Interviewer: What is the target?

Designer: N-(5'-phosphoribosyl)anthranilate isomerase from Roseobacteraceae, or possibly one domain of it. The site is mostly helical, with adjoining loops and a strand.

Interviewer: The target sequence is MQLDFDRPRAADLSSPEIWLKTLFSSKAARDGKIIRRSLRDIRRYCGLEAFLAEVNRRGYRAFENSGQVIIFCNHAPIRRVSETANRP

The starting 94-residue minibinder is LSLSDLSPEEQEDINDYVGVLLGAVLKAGRVSREELLRRVMRLTFFMGRSLGEEELFSPEMEPVVREAIEMAIDEAERRAAAGEGPAAAEEAQQ

Predicted starting complex, target first:
Amino acid sequence: MQLDFDRPRAADLSSPEIWLKTLFSSKAARDGKIIRRSLRDIRRYCGLEAFLAEVNRRGYRAFENSGQVIIFCNHAPIRRVSETANRP
Amino acid sequence: LSLSDLSPEEQEDINDYVGVLLGAVLKAGRVSREELLRRVMRLTFFMGRSLGEEELFSPEMEPVVREAIEMAIDEAERRAAAGEGPAAAEEAQQ
């Protein structure tokens, strides 16, 4: 029977909290801009629940498109400026 | 290739990531400088790649990221010395 202690040390130091803190520490995020991350990575390294809770705590809005999550790191209103919605 | 060869935005992003992650490793316990550098290097590349920054945290960038981590460790040591004796820390720098 193999024990689980063979896992990489870096992964042991990681947590959803640290991952999210690092995500939002970039200059783009601190400047209130827009950042984009894959939904797969969010689920893998953070979990969707923790991610959404943190986004909501910060008052940001986040949208998913084709496996990518777009995060507006500010509180400004978001308005559609195109006349035609992208319909399937 | 060195940290100063990157754009200011790239330099700031690396330094911001390193700052957060150095703090996390230091919070987990005291280790030697060599081990601290190793742990922060591993964690920084893991986090940077998991955050989708694969170009900035590619193997070619290891010397640049190491430079940033060493600078962050030096700054942390400088702040610790200043907190214990600012005049002594200032004089030691000269």
């Amino acid at each position: 029977m193999q024990l689980d202690f063979d896992r990489p040390r870096a992964a042991d130091l990681s947590s959803p909290e640290i991952w999210l803190k690092t995500l939002f520490s970039s200059k783009a995020a601190r400047d209130g801009k827009i950042i984009r991350r894959s939904l797969r990575d969010i689920r893998r390294y953070c979990g969707l629940e923790a991610f959404l809770a943190e986004v909501n705590r910060r008052g940001y809005r986040a949208f998913e498109n084709s496996g990518q999550v777009i995060i507006f790191c500010n509180h400004a209103p978001i308005r559609r400026v195109s006349e035609t919605a992208n319909r399937p | 290739l060195s940290l100063s060869d990157l754009s200011p935005e790239e330099q700031e992003d690396i330094n911001d990531y390193v700052g957060v992650l150095l703090g996390a490793v230091l919070k987990a316990g005291r280790v030697s400088r060599e081990e601290l550098l190793r742990r922060v290097m591993r964690l920084t590349f893991f986090m940077g790649r998991s955050l989708g920054e694969e170009e900035l945290f590619s193997p070619e960038m290891e010397p640049v990221v190491r430079e940033a981590i060493e600078m962050a460790i030096d700054e942390a040591e400088r702040r610790a010395a200043a907190g214990e004796g600012p005049a002594a820390a200032e004089e030691a720098q000269q």

What kind of evidence do we have?

Designer: Every structure and binding outcome here is computed, and none has been checked by experiment.

Interviewer: We begin with Arg42→Tyr and Leu43→Val in the binder's second helix. Arg42 grazes target Pro8, Arg9 and Ala10; Leu43 rests on target Leu13. Would this variant be preferred?

Designer: No, the starting design is predicted to bind better. No reliable pose emerges, and either edit could be responsible.

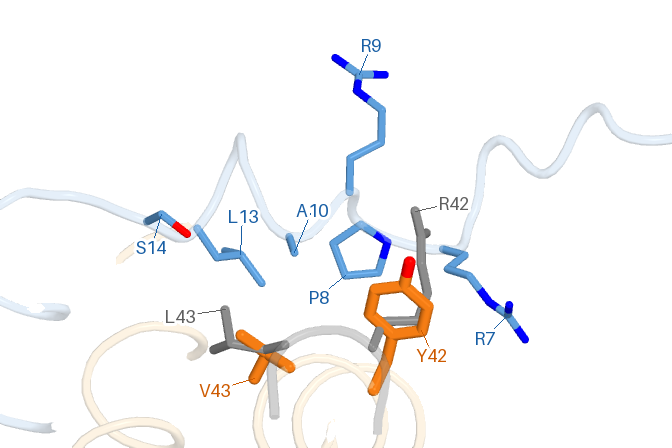
Arg42→Tyr and Leu43→Val near target Pro8, Ala10 and Leu13, with old side chains gray, new ones orange and target residues blue. Here and below, any dashes link polar atoms that lie close in one sampled model; the text counts only contacts that most of the models share.

Interviewer: Would you expect Arg42→Ala to help, paired with Gln93→Ser at a loop position lacking steady target contact?

Designer: Yes, it should help, and this becomes the running best. Ala42 only brushes target Ala10 and Ser93 makes no steady contact, but binder Arg39 gains target Pro8 and Leu13, and Leu43 gains Ser14. The helix may settle closer, though neither edit is isolated.

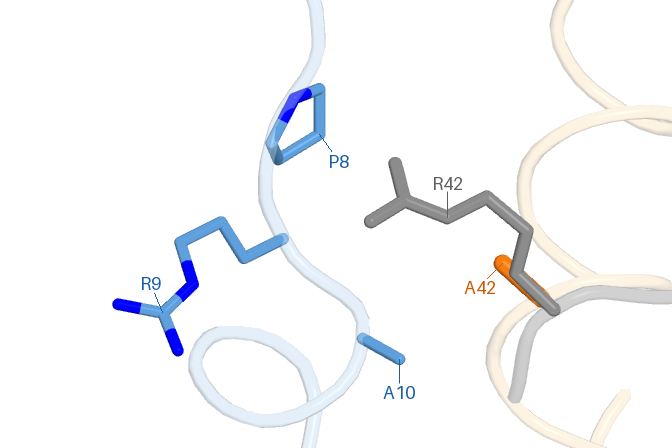
Arg42→Ala beside target Pro8, Arg9 and Ala10.

Interviewer: Phe46 covers target Ala10, Ala11, Ser14 and Tyr45; Met47 meets Ser14, Ile18 and Trp19. Do Phe46→Glu and Met47→Lys cost us anything?

Designer: Yes, a great deal of predicted binding, with no dependable pose. Charges probably suit this largely nonpolar patch poorly.

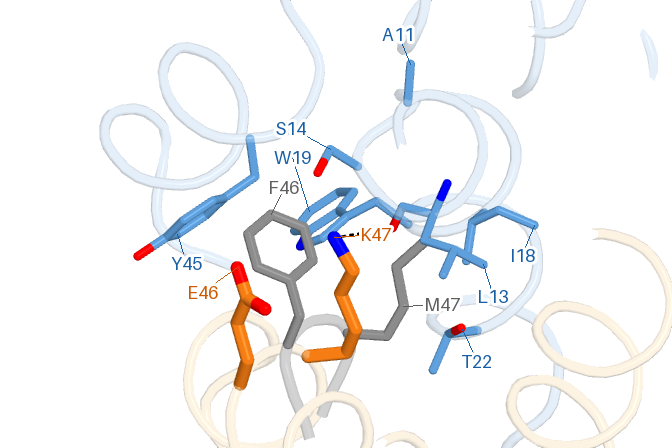
Phe46→Glu and Met47→Lys near target Ile18, Trp19 and Tyr45.

Interviewer: Tyr17, in the first helix, lies against target Thr22 and Ser26, and Leu43 against Leu13 and Ser14. Is binding diminished with Tyr17→His and Leu43→His?

Designer: Yes, sharply, in the prediction, and the pose is uncertain. Histidine may reproduce neither tyrosine's reach nor leucine's greasy surface.

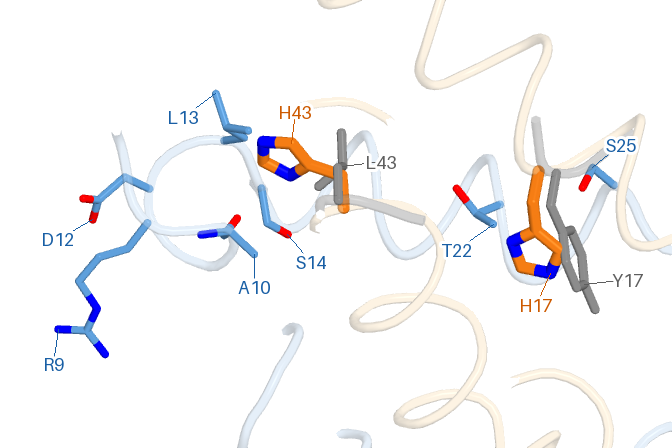
Tyr17→His and Leu43→His, laid onto the earlier pose, near target Thr22 and Leu13.

Interviewer: Ala24, in the first helix, touches target Ile18. Would Ala24→Ser be preferred over the running best?

Designer: Yes, it is predicted to bind better, so it is kept. Ser24 still touches Ile18, while binder Glu35 gains a salt bridge to target Arg7. The local contacts don't explain the gain.

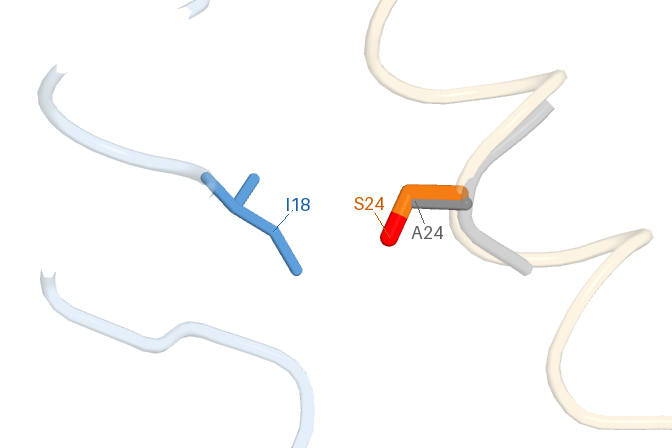
Ala24→Ser beside target Ile18.

Interviewer: Asp16 touches target Ser25 and forms a salt bridge with Arg30; Tyr17 sits on Thr22 and Ser26. Would Asp16→Asn with Tyr17→Phe help?

Designer: No, it should hinder engagement badly. No trustworthy pose remains. A charge and a hydroxyl go together, so this trial cannot separate them.

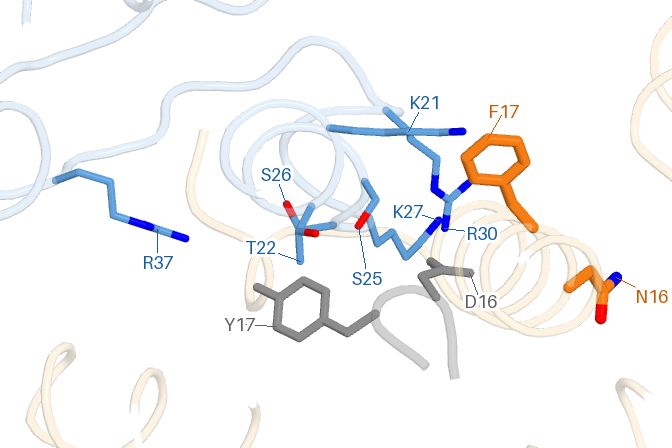
Asp16→Asn and Tyr17→Phe, laid onto the earlier pose, near target Thr22, Ser25 and Arg30.

Interviewer: Ala42 just brushes target Ala10. Does Ala42→Arg cost anything?

Designer: Yes, much predicted binding is lost. Arg42 finds no steady partner, binder Tyr17 leaves target Ser26, and the Glu35 bridge to Arg7 disappears. The binder may shift slightly overall.

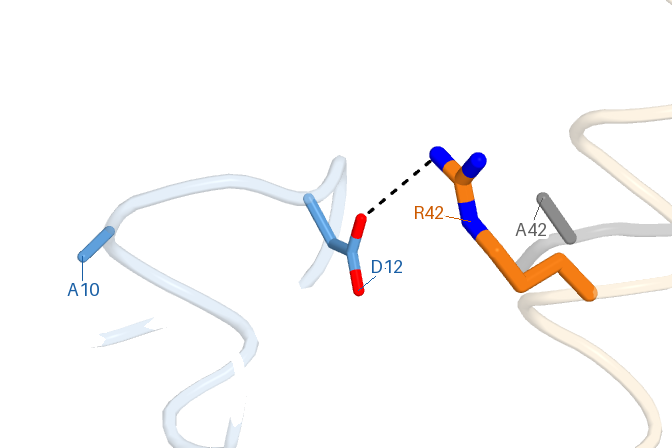
Ala42→Arg near target Ala10 and Asp12.

Interviewer: Arg38 lies against target Arg7, like charge beside like, and Phe46 covers the patch from Ala10 to Tyr45. Is binding diminished with Arg38→Lys and Phe46→Val?

Designer: Yes, greatly, as modelled, with no credible pose. Lysine keeps the charge, so I suspect valine is too small to replace the ring.

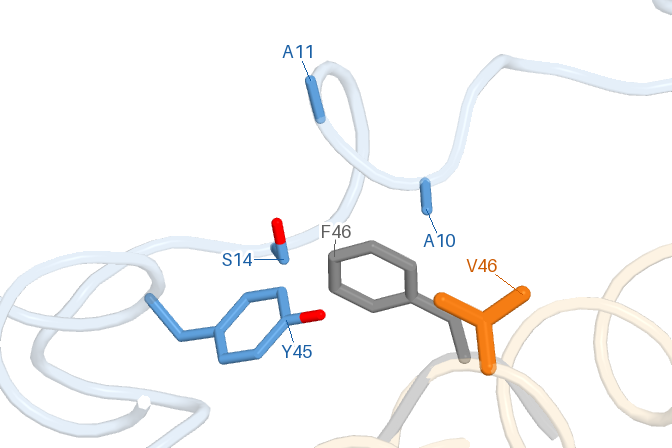
Phe46→Val near target Ala10, Ala11, Ser14 and Tyr45.

Interviewer: Met47 contacts target Ser14, Ile18 and Trp19. Leu51 contacts Trp19, Thr22 and Leu23, and its backbone hydrogen-bonds to Arg37. Would Met47→Thr with Leu51→Arg be preferred?

Designer: No, the running best is predicted to bind far better, and the variant has no settled pose. Both edits likely weaken hydrophobic packing around Trp19.

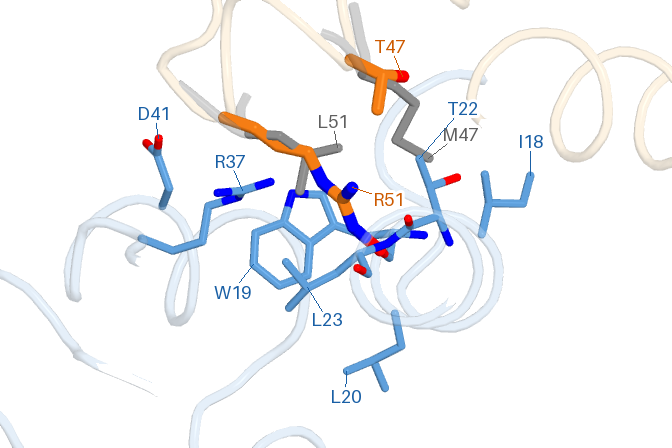
Met47→Thr and Leu51→Arg around target Ile18, Trp19, Leu23 and Arg37.

Interviewer: Would Tyr17→Phe alone help, at that contact with target Thr22 and Ser26?

Designer: No, it should hinder engagement severely, leaving no reliable pose. The hydroxyl apparently matters, though no hydrogen bond to the target explains why. This edit could by itself account for the earlier loss with Asp16→Asn.

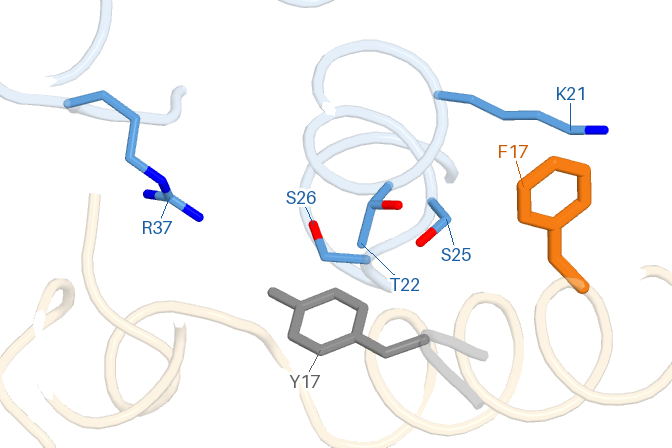
Tyr17→Phe, laid onto the earlier pose, near target Thr22 and Ser26.

Interviewer: Now Asp16→Asn comes with Ala42→Arg. Asp16 engages target Ser25 and Arg30, and Ala42 skims Ala10. Any cost?

Designer: No, predicted binding improves, and both edits carry forward. Asn16 gives up the Arg30 bridge but hydrogen-bonds to the backbone of Ser25. Arg42 grazes Pro8, and binder Glu35 loses its Arg7 bridge. Since Ala42→Arg alone fares badly, Asn16 seems to make the difference, perhaps because its amide can donate a hydrogen bond.

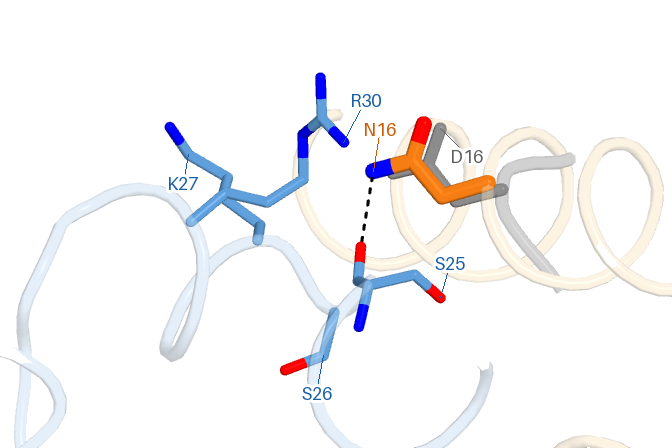
Asp16→Asn near target Ser25 and Arg30.

Interviewer: Is binding diminished with Tyr17→Glu, opposite target Thr22 and Ser26, plus Arg49→Lys, where there is no steady contact?

Designer: Yes, heavily, by prediction, and no pose is convincing. Losing tyrosine is the likelier cause, given its other replacements.

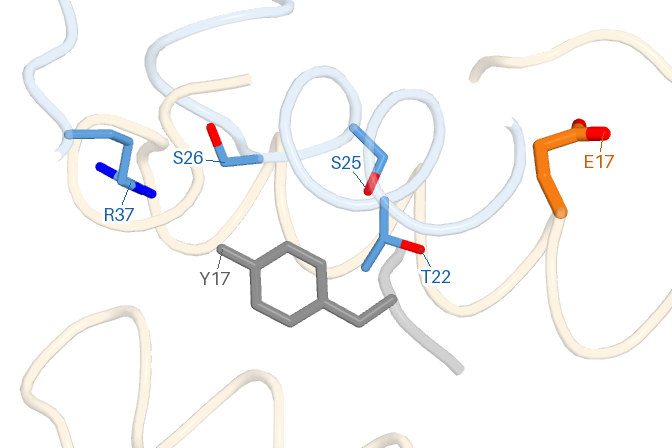
Tyr17→Glu, laid onto the earlier pose, near target Thr22 and Ser26.

Interviewer: Glu12 forms a salt bridge with target Lys27; binder Leu37 has no steady target partner. Would Glu12→Leu with Leu37→Met be preferred?

Designer: No, the running best should bind far better. The pose is unresolved, plausibly because leucine cannot pair with lysine's charge.

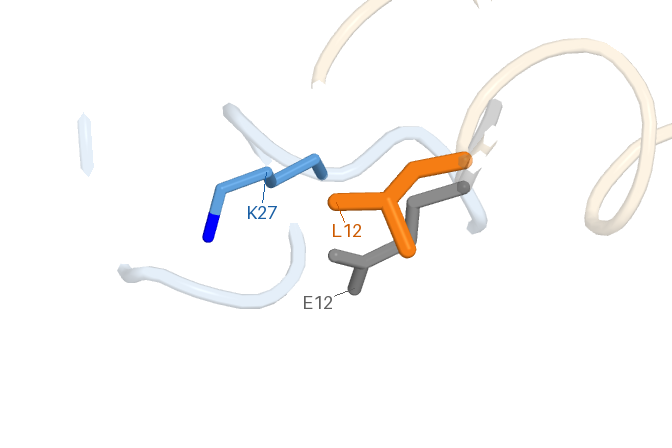
Glu12→Leu, laid onto the earlier pose, beside target Lys27.

Interviewer: Leu43 rests on target Leu13 and Ser14; Ser50 hydrogen-bonds to Trp19 and touches Tyr45. Would Leu43→Phe with Ser50→Asp help?

Designer: No, it should hinder engagement greatly, with no dependable pose. Phenylalanine may fit poorly, or aspartate may bury a charge among aromatic rings.

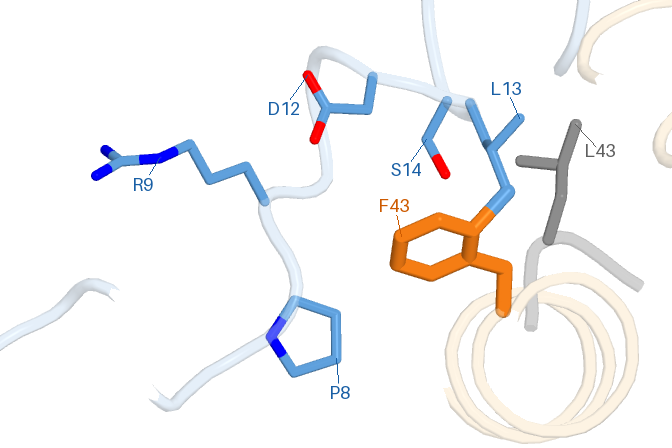
Leu43→Phe near target Leu13 and Ser14.

Interviewer: Ser24 touches target Ile18, and Arg38 now has no steady contact. Do Ser24→Ala and Arg38→Ile cost anything?

Designer: No, they gain predicted binding and become the running best. Ala24 keeps Ile18, Ile38 leans on target Arg7, and binder Glu35 regains its bridge there. Removing a positive charge near Arg7 may help, though the edits come together.

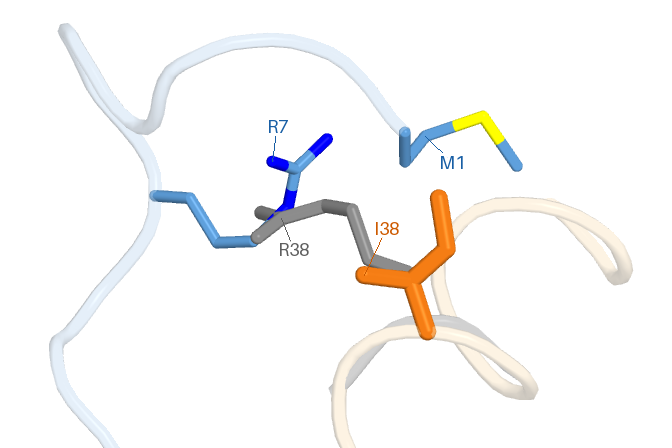
Arg38→Ile near target Met1 and Arg7.

Interviewer: Glu9 touches target Lys27, and Leu43 still meets Leu13 and Ser14. Is binding diminished with Glu9→Lys and Leu43→Ile?

Designer: Yes, steeply, in the prediction. Lys9 still touches Lys27 and Ile43 adds Ala10, but binder Glu35 and Ile38 lose target Arg7. Charge repulsion or isoleucine's branching could be responsible.

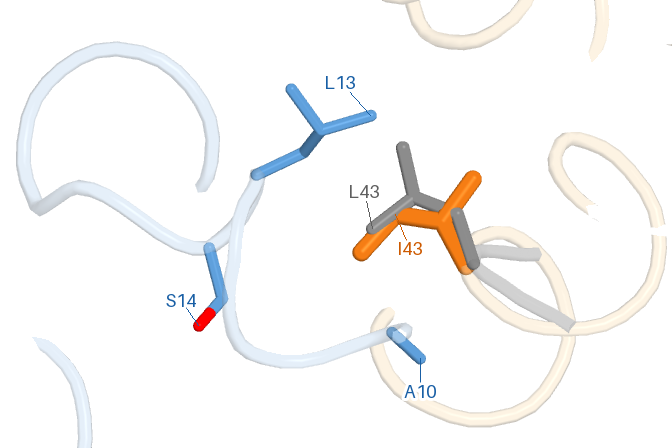
Leu43→Ile near target Ala10, Leu13 and Ser14.

Interviewer: Would Leu43→Thr, at the same spot, be preferred together with Glu53→Lys? Glu53, in a loop, forms a salt bridge with target Arg37.

Designer: No, the running best is predicted to bind better. Thr43 keeps only Leu13, Lys53 has no steady partner, and binder Glu35 and Arg39 lose target Arg7 and Pro8 respectively. Reduced packing and the broken bridge may both contribute.

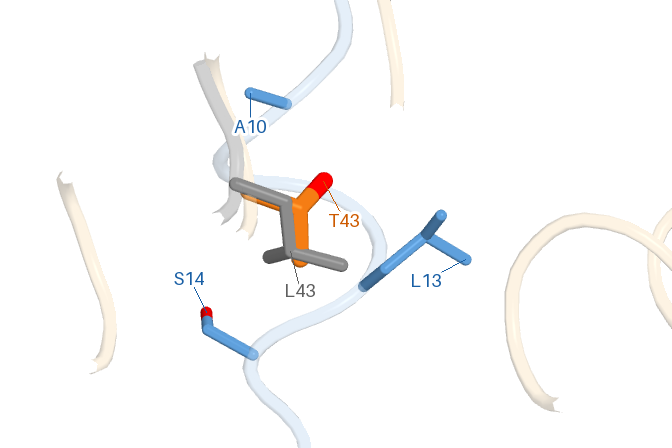
Leu43→Thr near target Ala10, Leu13 and Ser14.

Interviewer: Val20 lies against target Lys21. Would Val20→Glu help, combined with Leu43→Ile opposite Leu13 and Ser14?

Designer: No, it should hinder engagement badly, with no credible pose. Valine may be using lysine's hydrocarbon stem, where a charge fits poorly, but isoleucine is also suspect.

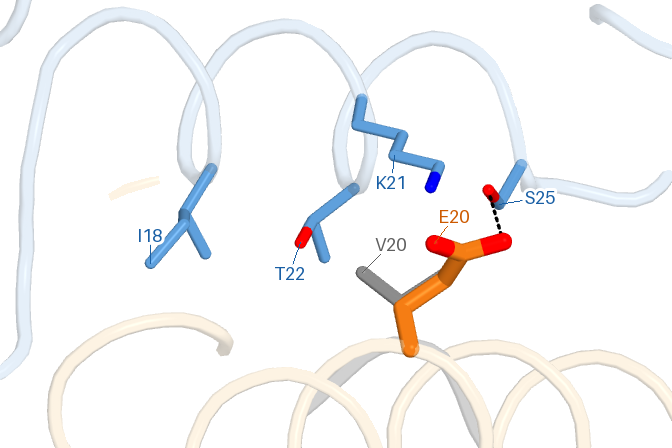
Val20→Glu near target Ile18, Lys21 and Thr22.

Interviewer: Which design is best overall?

Designer: The one carrying Asp16→Asn, Arg38→Ile and Gln93→Ser. It is predicted to bind far better than the start, with a confident interface. Its sequence is LSLSDLSPEEQEDINNYVGVLLGAVLKAGRVSREELLIRVMRLTFFMGRSLGEEELFSPEMEPVVREAIEMAIDEAERRAAAGEGPAAAEEASQ

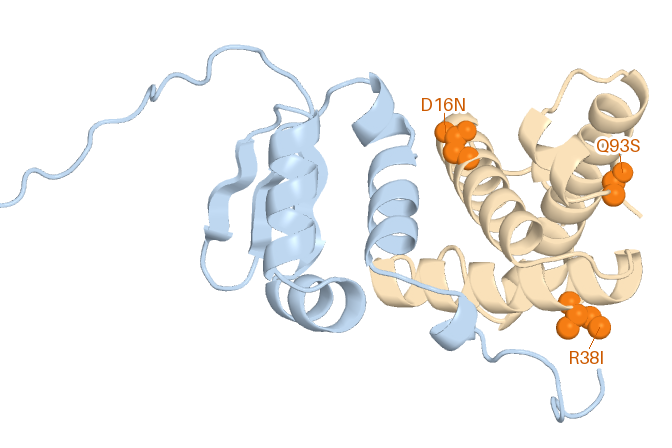
The whole final complex, target pale blue and binder pale orange, with side chains that differ from the start as orange spheres.

Interviewer: What does this target want from a binder?

Designer: The predictions favor hydrophobic Leu43, Phe46, Met47 and Leu51 across target Leu13, Ile18, Trp19 and Tyr45, with small, polar Ser50 bonding to Trp19. On the first helix they favor Tyr17 with its hydroxyl, Asn16 at target Ser25, and nonpolar Val20 at Lys21. Around the edge, they favor acidic Glu12, Glu35 and Glu53 facing target Lys27, Arg7 and Arg37, with uncharged Ile38 beside Arg7.

They disfavor replacing Tyr17 or Leu43, shrinking or charging the hydrophobic patch, and placing positive charges opposite the target's own. Most of that evidence comes from paired edits, so individual blame is uncertain, and positions 24 and 42 show that a preference can depend on the rest of the design.